# Mutating a minibinder against an elongation factor P-like protein

The target was the elongation factor P-like protein of Xanthomonas oryzae pv. oryzae: MKANDIKKGNVVEYNGGIYQIRDIERSSPQGRGGNVRFRFIMYSVPGGVKTDASLDADDNLPDVELLRRLSTFSYKDGEAFVFMDDEDFTPYTLDADVIGTDAGYITDGLTGIYVQVIDDQPVAVQLPQTVTLEVVETPPELKGGTATKRPKPAKLNTGMEIMVPEYITNGERVLVNTTTGEFAGRAD

The starting design was a 67-residue helical minibinder: EESLDDLIRRLVREAKRSGNRKEGYREARQAVFAEIFRRARRSENPDATYVELAKEMHRVAREALRE

Folding the sequences together gives this model.
């Protein structure tokens, strides 16, 4: 794929890595015979490591087909996370090191997950913006309500710990923002 | 009582024939997961039972889709 044809969201091979293009800066050199140049801001797949590349319009980067497959988390098998494709029920297996800290948001049957697939291999997941988790342990609400509105720690059913309002009790279901890791409300 | 295999096959077939396949598959998935959770909770080893049933779900649902 020529640099001139690369657009935001395209996935390319660069210096032995795979990157998804986030931003493109185009510059036209003032001068005779100079090529248009492009600066790509891009992030590795997997890993999300930011890098940039500057190329002439006629420079080539191999393009890579990235599929996003809507999926449901099915089960954990040892250290591996197994997802089910919502359309064809294909199992996608990703190791714990690929999932990383996202593991704290994932419970059996979680929907709205996009599995990223390259050459029929799952390489990453994208979680929904919020998830519902259960509080398994949090300190009781303190009497003397004028110390109010201080958040307290809560341990969730996935082992993750977040800060919650004083009124949250053991066994409650709470919404958690998967981008910030923060309490986002009660689950009704 | 209906076997898990029969339940999964029935729900996938019903979703396949529905006028709104995406909604039908979503409802089928919700029902199958709910039943798997229920059976695992009643078993002597809920965690291992859940994994076994989820693996069976993958196998049976894919077979039913191809029918």
């Amino acid at each position: 794929m020529k640099a001139n044809d690369i657009k935001k969201g395209n996935v390319v091979e660069y210096n032995g890595g795979i990157y998804q293009i986030r931003d493109i800066e185009r510059s036209s050199p003032q001068g005779r015979g100079g090529n248009v140049r492009f600066r790509f801001i891009m992030y590795s797949v997997p890993g999300g490591v930011k890098t940039d590349a500057s190329l002439d319009a006629d420079d080539n980067l191999p393009d890579v087909e990235l599929l996003r497959r809507l999926s449901t988390f099915s089960y954990k098998d040892g250290e591996a996370f197994v997802f089910m494709d919502d359309e064809d029920f294909t199992p996608y297996t990703l190791d714990a090191d690929v999932i990383g800290t996202d593991a704290g948001y994932i419970t059996d049957g979680l929907t709205g997950i996009y599995v990223q697939v390259i050459d029929d291999q799952p390489v990453a997941v994208q979680l929904p913006q919020t998830v519902t988790l259960e509080v398994v342990e949090t300190p009781p609400e303190l009497k003397g309500g004028t110390a109010t509105k201080r958040p307290k720690p809560a341990k969730l059913n996935t082992g993750m710990e977040i800060m919650v309002p004083e009124y949250i009790t053991n066994g409650e279901r709470v919404l958690v923002n998967t981008t910030t890791g923060e309490f986002a409300g009660r689950a009704d | 009582e209906e076997s898990l295999d029969d339940l999964i096959r029935r729900l996938v077939r019903e979703a396949k024939r529905s006028g709104n396949r995406k909604e039908g598959y979503r409802e089928a998935r919700q029902a199958v997961f709910a039943e798997i959770f229920r059976r695992a909770r009643r078993s002597e080893n809920p965690d291992a039972t859940y994994v076994e049933l989820a693996k069976e779900m993958h196998r049976v649902a894919r077979e039913a889709l191809r029918e």

The site on the target consisted of strands and neighbouring loops. The strands presented the nonpolar surfaces of Tyr75, Met84, Phe89 and Pro91, alongside Thr72, Ser74 and Asp77. The loops were acidic, with Asp86, Glu87 and Asp88 in one and Asp108 next to Gly109 in another. The starting binder met this surface with helices 2 and 3.

Every verdict on binding below is a prediction drawn from a modelled interface, so structures and outcomes alike were computed rather than measured. Each design was made from, and compared with, the best one so far, which I call the working design.

## 1. Phe33Asn/Leu65Tyr

The takeaway for Phe33Asn/Leu65Tyr was that predicted binding deteriorated sharply. On binder helix 2, Phe33 had rested against target Thr72, Ser74, Met84 and Gly109, whereas the small, polar Asn found no lasting partner. On helix 3, Tyr65 kept the leucine's contacts with target Asp88 and Phe89, while binder Arg62 lost target Pro91. The missing phenyl ring was the likeliest cause, though the two mutations were not separated. Neither was kept.

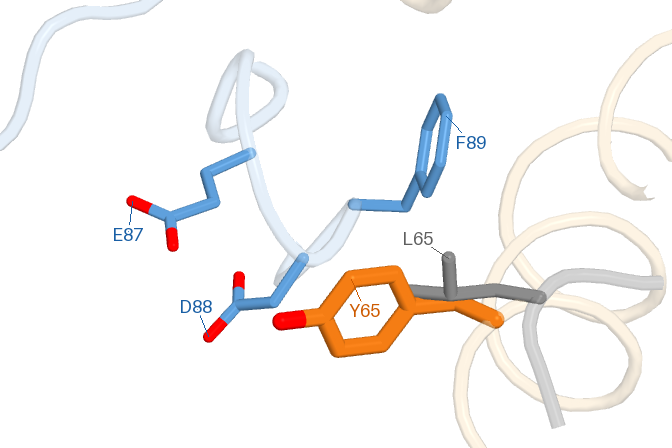
Leu65Tyr beside target Glu87, Asp88 and Phe89, with the old side chain in gray, the new one in orange and target residues in blue. These views use one predicted model apiece and draw its polar contacts as dashes; some don't hold up in repeat predictions, and the text doesn't count them.

## 2. Val12Ile

Introduced into the binder, Val12Ile improved the predicted affinity. Val12, on helix 1, had made no consistent contact with the target, but Ile reached target Phe89, and binder Arg29 also gained contact with that ring. The extra carbon probably helped enclose an exposed aromatic side chain. This became the working design.

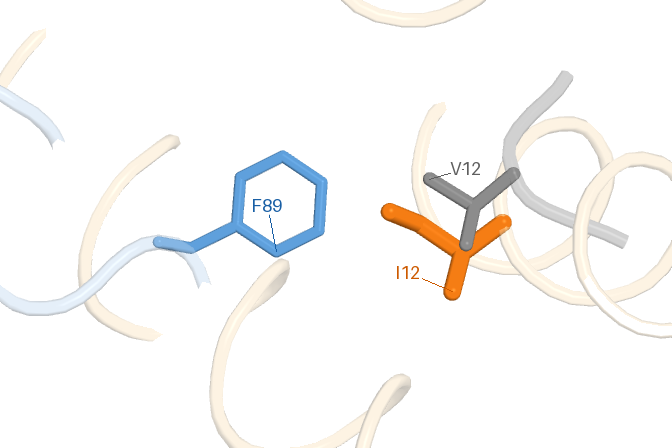
Val12Ile shown with target Phe89.

## 3. Val51Ile

The affinity prediction for Val51Ile came back flat. Both side chains, on binder helix 3, lay against target Tyr75. This was the same substitution as at position 12, but here the added carbon found no new partner, which may be why it made little difference. Val51 stayed.

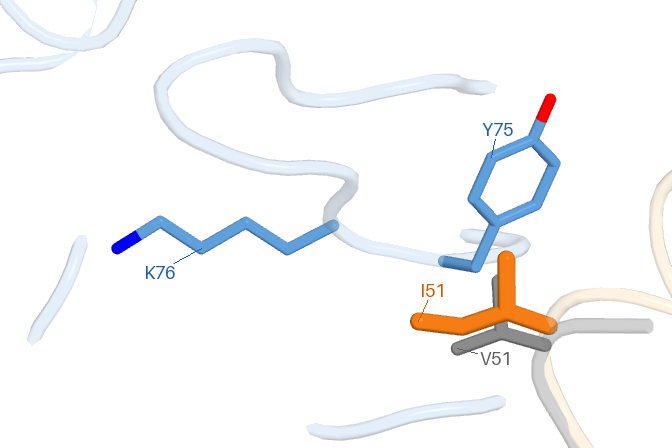
Val51Ile next to target Tyr75 and Lys76.

## 4. Phe37Met/Arg62Gln

Against the working design, the predicted binding outcome for Phe37Met/Arg62Gln was a wash. On binder helix 2, Met37 leaned on target Asp108 as Phe had, suggesting that a flexible nonpolar chain could stand in for the ring. On helix 3, Gln62 retained the arginine's contact with target Phe89 but not with Pro91. The pair was not carried forward.

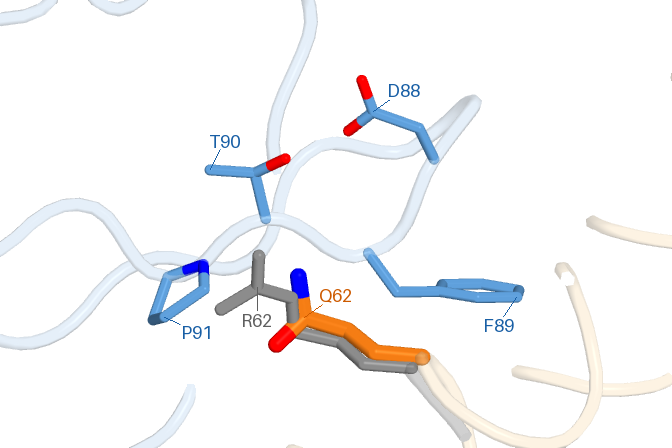
Arg62Gln with target Asp88, Phe89, Thr90 and Pro91.

## 5. Met57Leu

Modelled binding of the target remained comparable after Met57Leu. Leu took over the methionine's contact from binder helix 3 to target Met84, so either hydrophobic chain seemed adequate. Binder Tyr25 came away from target Phe89 without an evident penalty. The working design kept Met57.

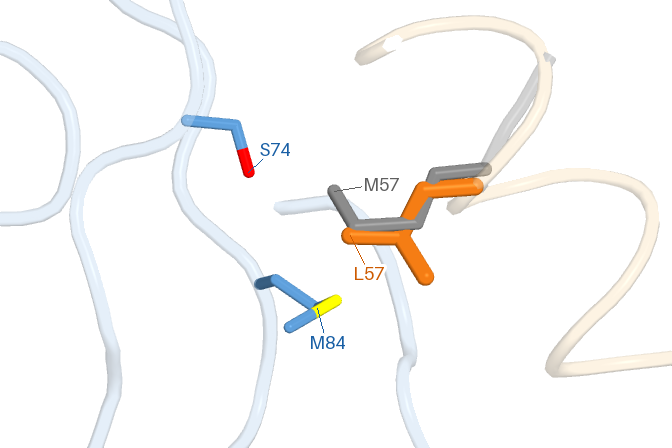
Met57Leu near target Ser74 and Met84.

## 6. Phe37Arg

For Phe37Arg, the upshot was weaker predicted binding. The binder's ring had packed against target Asp108, and Arg replaced that with a hydrogen bond to the same residue's backbone. Elsewhere, binder His58 gained a hydrogen bond to the backbone of target Phe89, and binder Arg62 gained a backbone hydrogen bond and a salt bridge with target Asp88.

However, binder Tyr25, Phe33 and Arg62 lost their packing against target Phe89, Gly109 and Pro91, respectively. Exposed polar bonds compete with water, so they may have been poor compensation. The mutation was dropped.

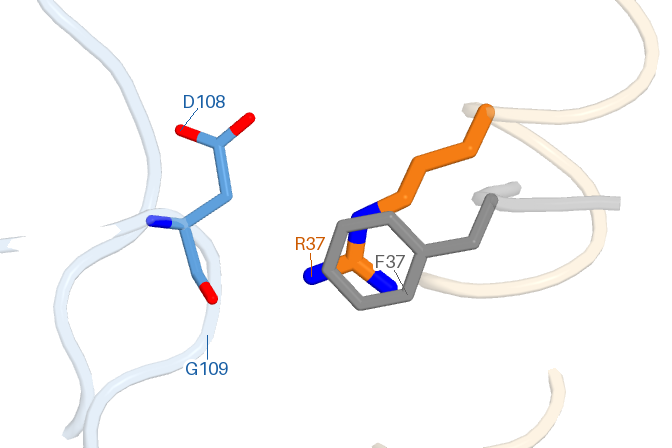
Phe37Arg beside target Asp108 and Gly109.

## 7. Phe33Tyr

Placed in the binder, Phe33Tyr severely compromised the computed affinity. Tyr still met target Thr72 and Met84 but lost Ser74 and Gly109. Binder His58 gained a hydrogen bond to the backbone of target Phe89 while losing Tyr75, and binder Tyr25 lost target Phe89. The added hydroxyl probably kept the ring from seating properly, so aromatic character alone did not appear sufficient. Phe33 was retained.

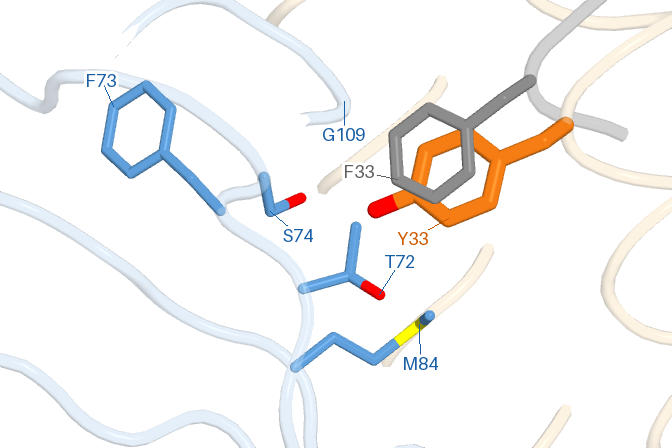
Phe33Tyr among target Thr72, Phe73, Ser74, Met84 and Gly109.

## 8. Tyr25Asn

Predicted affinity registered as level for Tyr25Asn. On binder helix 2, Tyr had touched target Phe89. Asn kept that contact, added one with Glu87 and hydrogen-bonded to the Glu87 backbone. Binder Lys22 also formed a salt bridge with target Glu87, and binder Arg26 reached target Asp86.

In exchange, binder Arg29 and Phe33 both lost target Met84, and Arg29 lost its hydrogen bond to the backbone of target Asp86. The gains and losses plausibly cancelled, and Tyr25 stayed.

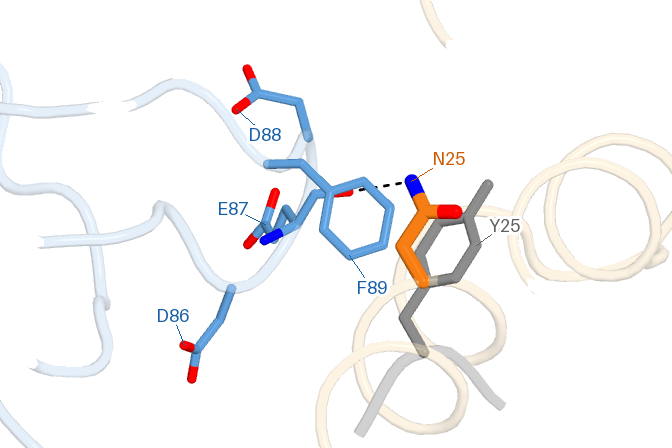
Tyr25Asn with target Asp86, Glu87, Asp88 and Phe89.

## 9. Arg29Asn/Lys55Val

Relative to the working design, Arg29Asn/Lys55Val was neither a gain nor a loss in predicted binding. On binder helix 2, Asn29 hydrogen-bonded to target Asp86 and still touched Phe89, but lacked the arginine's Asp86 salt bridge and Met84 contact. On helix 3, Val55 stayed against target Tyr75 without the lysine's salt bridge to Asp77.

Binder Phe33 lost target Met84, while binder Lys22 and Tyr25 engaged target Glu87, the former through a salt bridge. Neither original bridge looked essential, although the new one may have compensated. Both mutations were left behind.

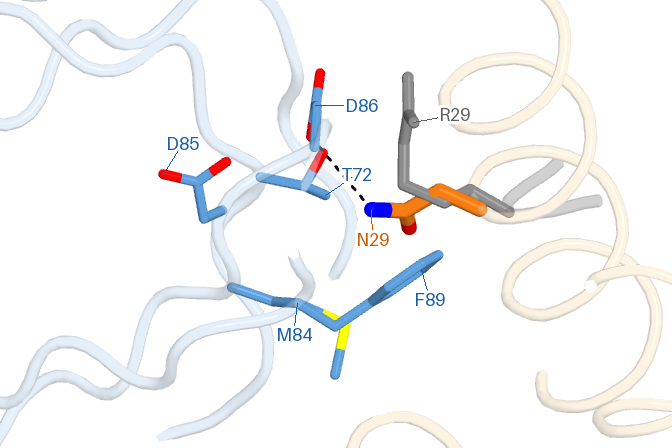
Arg29Asn near target Thr72, Met84, Asp85, Asp86 and Phe89.

## 10. Phe33Pro/Leu65Phe

Computed binding deteriorated greatly after Phe33Pro/Leu65Phe. Binder Pro33 held none of the ring's contacts. Binder Phe37 and Tyr50 also lost target Asp108, and Tyr50 lost its hydrogen bond to the backbone of target Ser74. Binder Phe65 added target Glu87 to the leucine's contacts, and binder Arg62 picked up target Asp88 and Thr90.

Proline both removes the ring and tends to distort a helix, making it the main suspect, though Phe65 may have contributed. The pair was discarded.

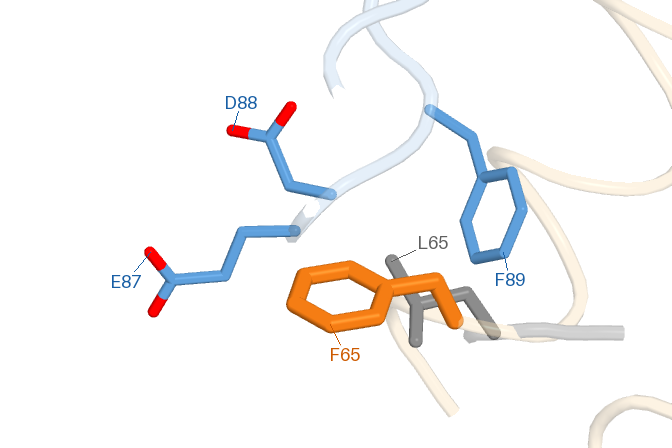
Leu65Phe beside target Glu87, Asp88 and Phe89.

## 11. Tyr25Asp

The takeaway for Tyr25Asp was a steep fall in predicted binding. Binder Asp25 gave up the tyrosine's contact with target Phe89 and only grazed Asp86. That ring contact had vanished harmlessly in design 5, and the similarly sized but neutral Asn had been tolerated here. Repulsion from the target's acidic Asp86 to Asp88 loop was therefore the more convincing explanation. The working design was unchanged.

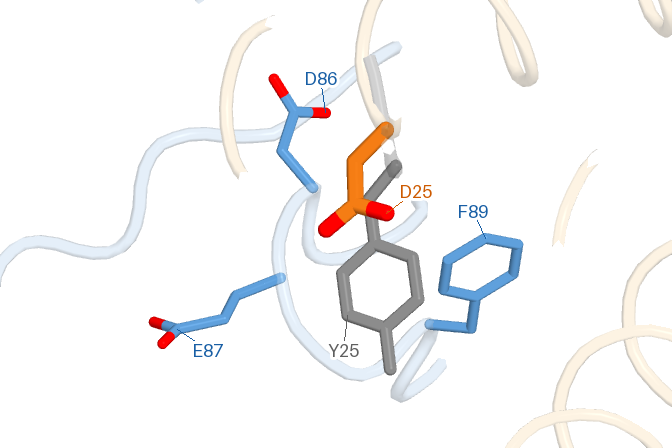
Tyr25Asp with target Asp86, Glu87 and Phe89.

## 12. His58Trp

Built into binder helix 3, His58Trp gave a much lower predicted affinity. His had hydrogen-bonded to target Ser74 and nestled against Ser74, Tyr75, Met84 and Pro91. Trp kept all of this and added target Phe83 and Phe89, while binder Tyr25 lost target Phe89. These contacts did not explain so large a drop, though the bigger ring may have crowded the middle of the interface. His58 stayed.

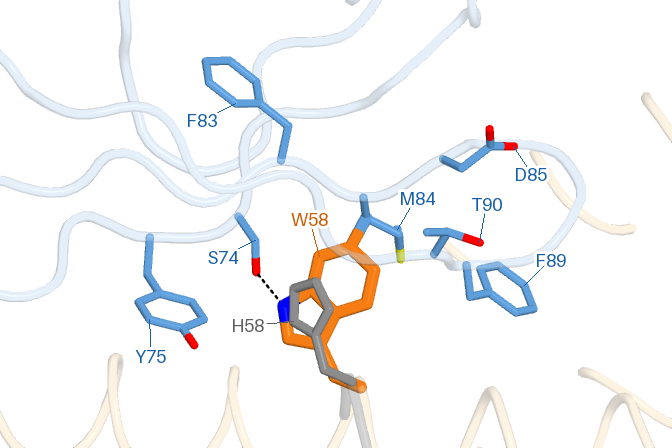
His58Trp among target Ser74, Tyr75, Phe83, Met84 and Phe89.

## 13. Gln30Glu/Leu65Val

The affinity prediction went up for Gln30Glu/Leu65Val. Position 30, on binder helix 2, had no persistent target contact as either Gln or Glu. At position 65, Val kept the leucine's contact with target Phe89 and withdrew from Asp88.

A shorter chain might have left that carboxylate better hydrated, or Glu30 might have stabilized the binder's own helix. The contacts did not settle this, and neither mutation could take the credit alone. Both joined Val12Ile in the working design.

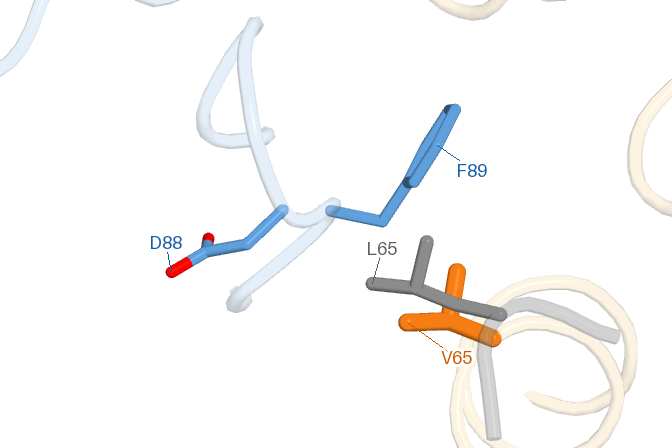
Leu65Val next to target Asp88 and Phe89.

## 14. Lys55Phe

Compared with the new working design, Lys55Phe was a loss in predicted binding. Binder Lys55 had lain along target Tyr75 and formed a salt bridge with Asp77, whereas Phe merely brushed Tyr75. Val had also lacked the bridge in design 9 but kept the packing, so poorer contact with Tyr75 seemed the better explanation. The mutation was not kept.

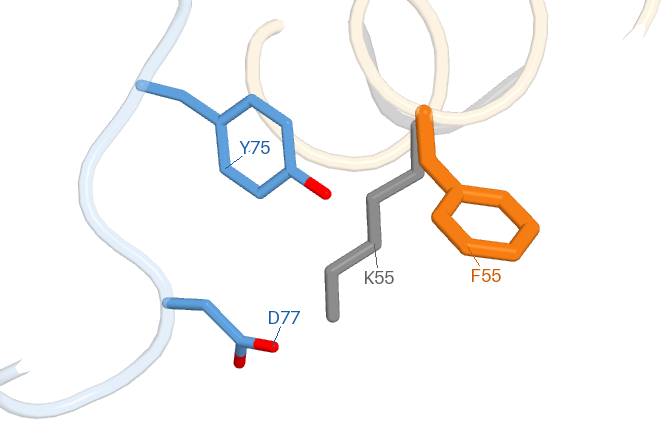
Lys55Phe beside target Tyr75 and Asp77.

## 15. Arg62Gln

Expected binding stayed about the same after Arg62Gln alone. In this working design, binder Arg62 rested only on target Pro91, and Gln did likewise. As in design 4, the positive charge appeared dispensable. Arg62 remained in place.

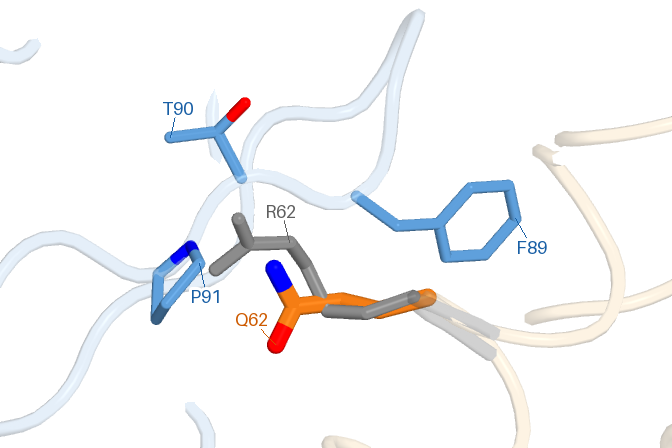
Arg62Gln with target Phe89, Thr90 and Pro91.

## 16. Lys55Asn/Arg62Leu

The verdict on Lys55Asn/Arg62Leu was that predicted binding weakened. Binder Asn55 made a hydrogen bond to target Tyr75 in place of the lysine's packing and its Asp77 salt bridge. Binder Leu62 traded steady contact with target Pro91 for glancing contacts from Asp88 through Pro91. Lost packing against Tyr75 would fit the other position 55 variants, but Leu62 could have shared the blame. Neither was adopted.

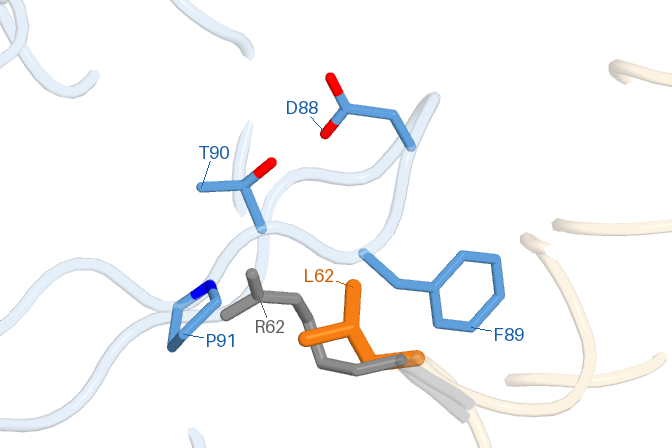
Arg62Leu near target Asp88, Phe89, Thr90 and Pro91.

## 17. Ala61Gly

Introduced into binder helix 3, Ala61Gly conserved the predicted affinity. The alanine's methyl group had sat against target Phe89, which Gly hardly reached. Binder Met57 and His58 gained contacts with target Phe89, and binder Val65 with target Asp88, perhaps making up the difference. Binder Tyr25 lost target Phe89, and binder Lys55 lost its salt bridge to target Asp77, again suggesting that this bridge was not critical. Ala61 was kept.

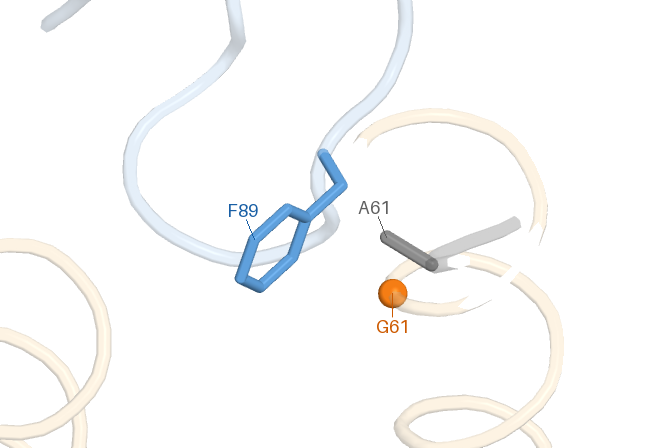
Ala61Gly shown with target Phe89.

## The final design and what this target wants

The best design overall was design 13, which carried Val12Ile/Gln30Glu/Leu65Val and was predicted to bind better than the start, with a confidently modelled interface.

Its sequence was: EESLDDLIRRLIREAKRSGNRKEGYREAREAVFAEIFRRARRSENPDATYVELAKEMHRVAREAVRE

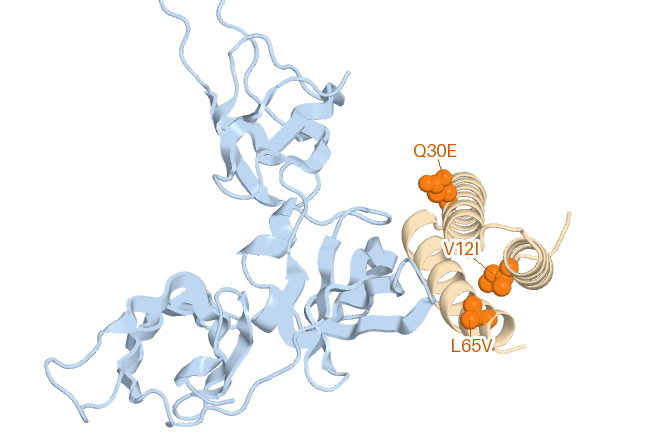
The whole final complex, with the target in pale blue, the binder in pale orange and the Val12Ile, Gln30Glu and Leu65Val side chains as orange spheres.

The predictions favored a closely fitted centre, with binder Phe33 against target Thr72, Ser74 and Gly109, and binder His58 hydrogen-bonded to target Ser74. Every design that replaced either fared far worse. Target Tyr75 was covered by binder Tyr50, Val51, Ala54 and Lys55, and packing at position 55 appeared to matter more than charge. Tyr50 and Ala54 were never varied, so their importance went untested.

Around target Phe89, the predictions favored modest aliphatic side chains on the binder: Ile at position 12, and Val at 65 when paired with Glu30. Binder position 37 suited a nonpolar chain, while 51, 57 and 61 tolerated small changes and 62 accepted Gln.

The changes they argued against in the binder were a hydroxyl or a missing aromatic ring at 33, Trp at 58, Arg at 37, side chains at 55 that no longer lay against target Tyr75, and a negative charge at 25, facing the target's acidic loop.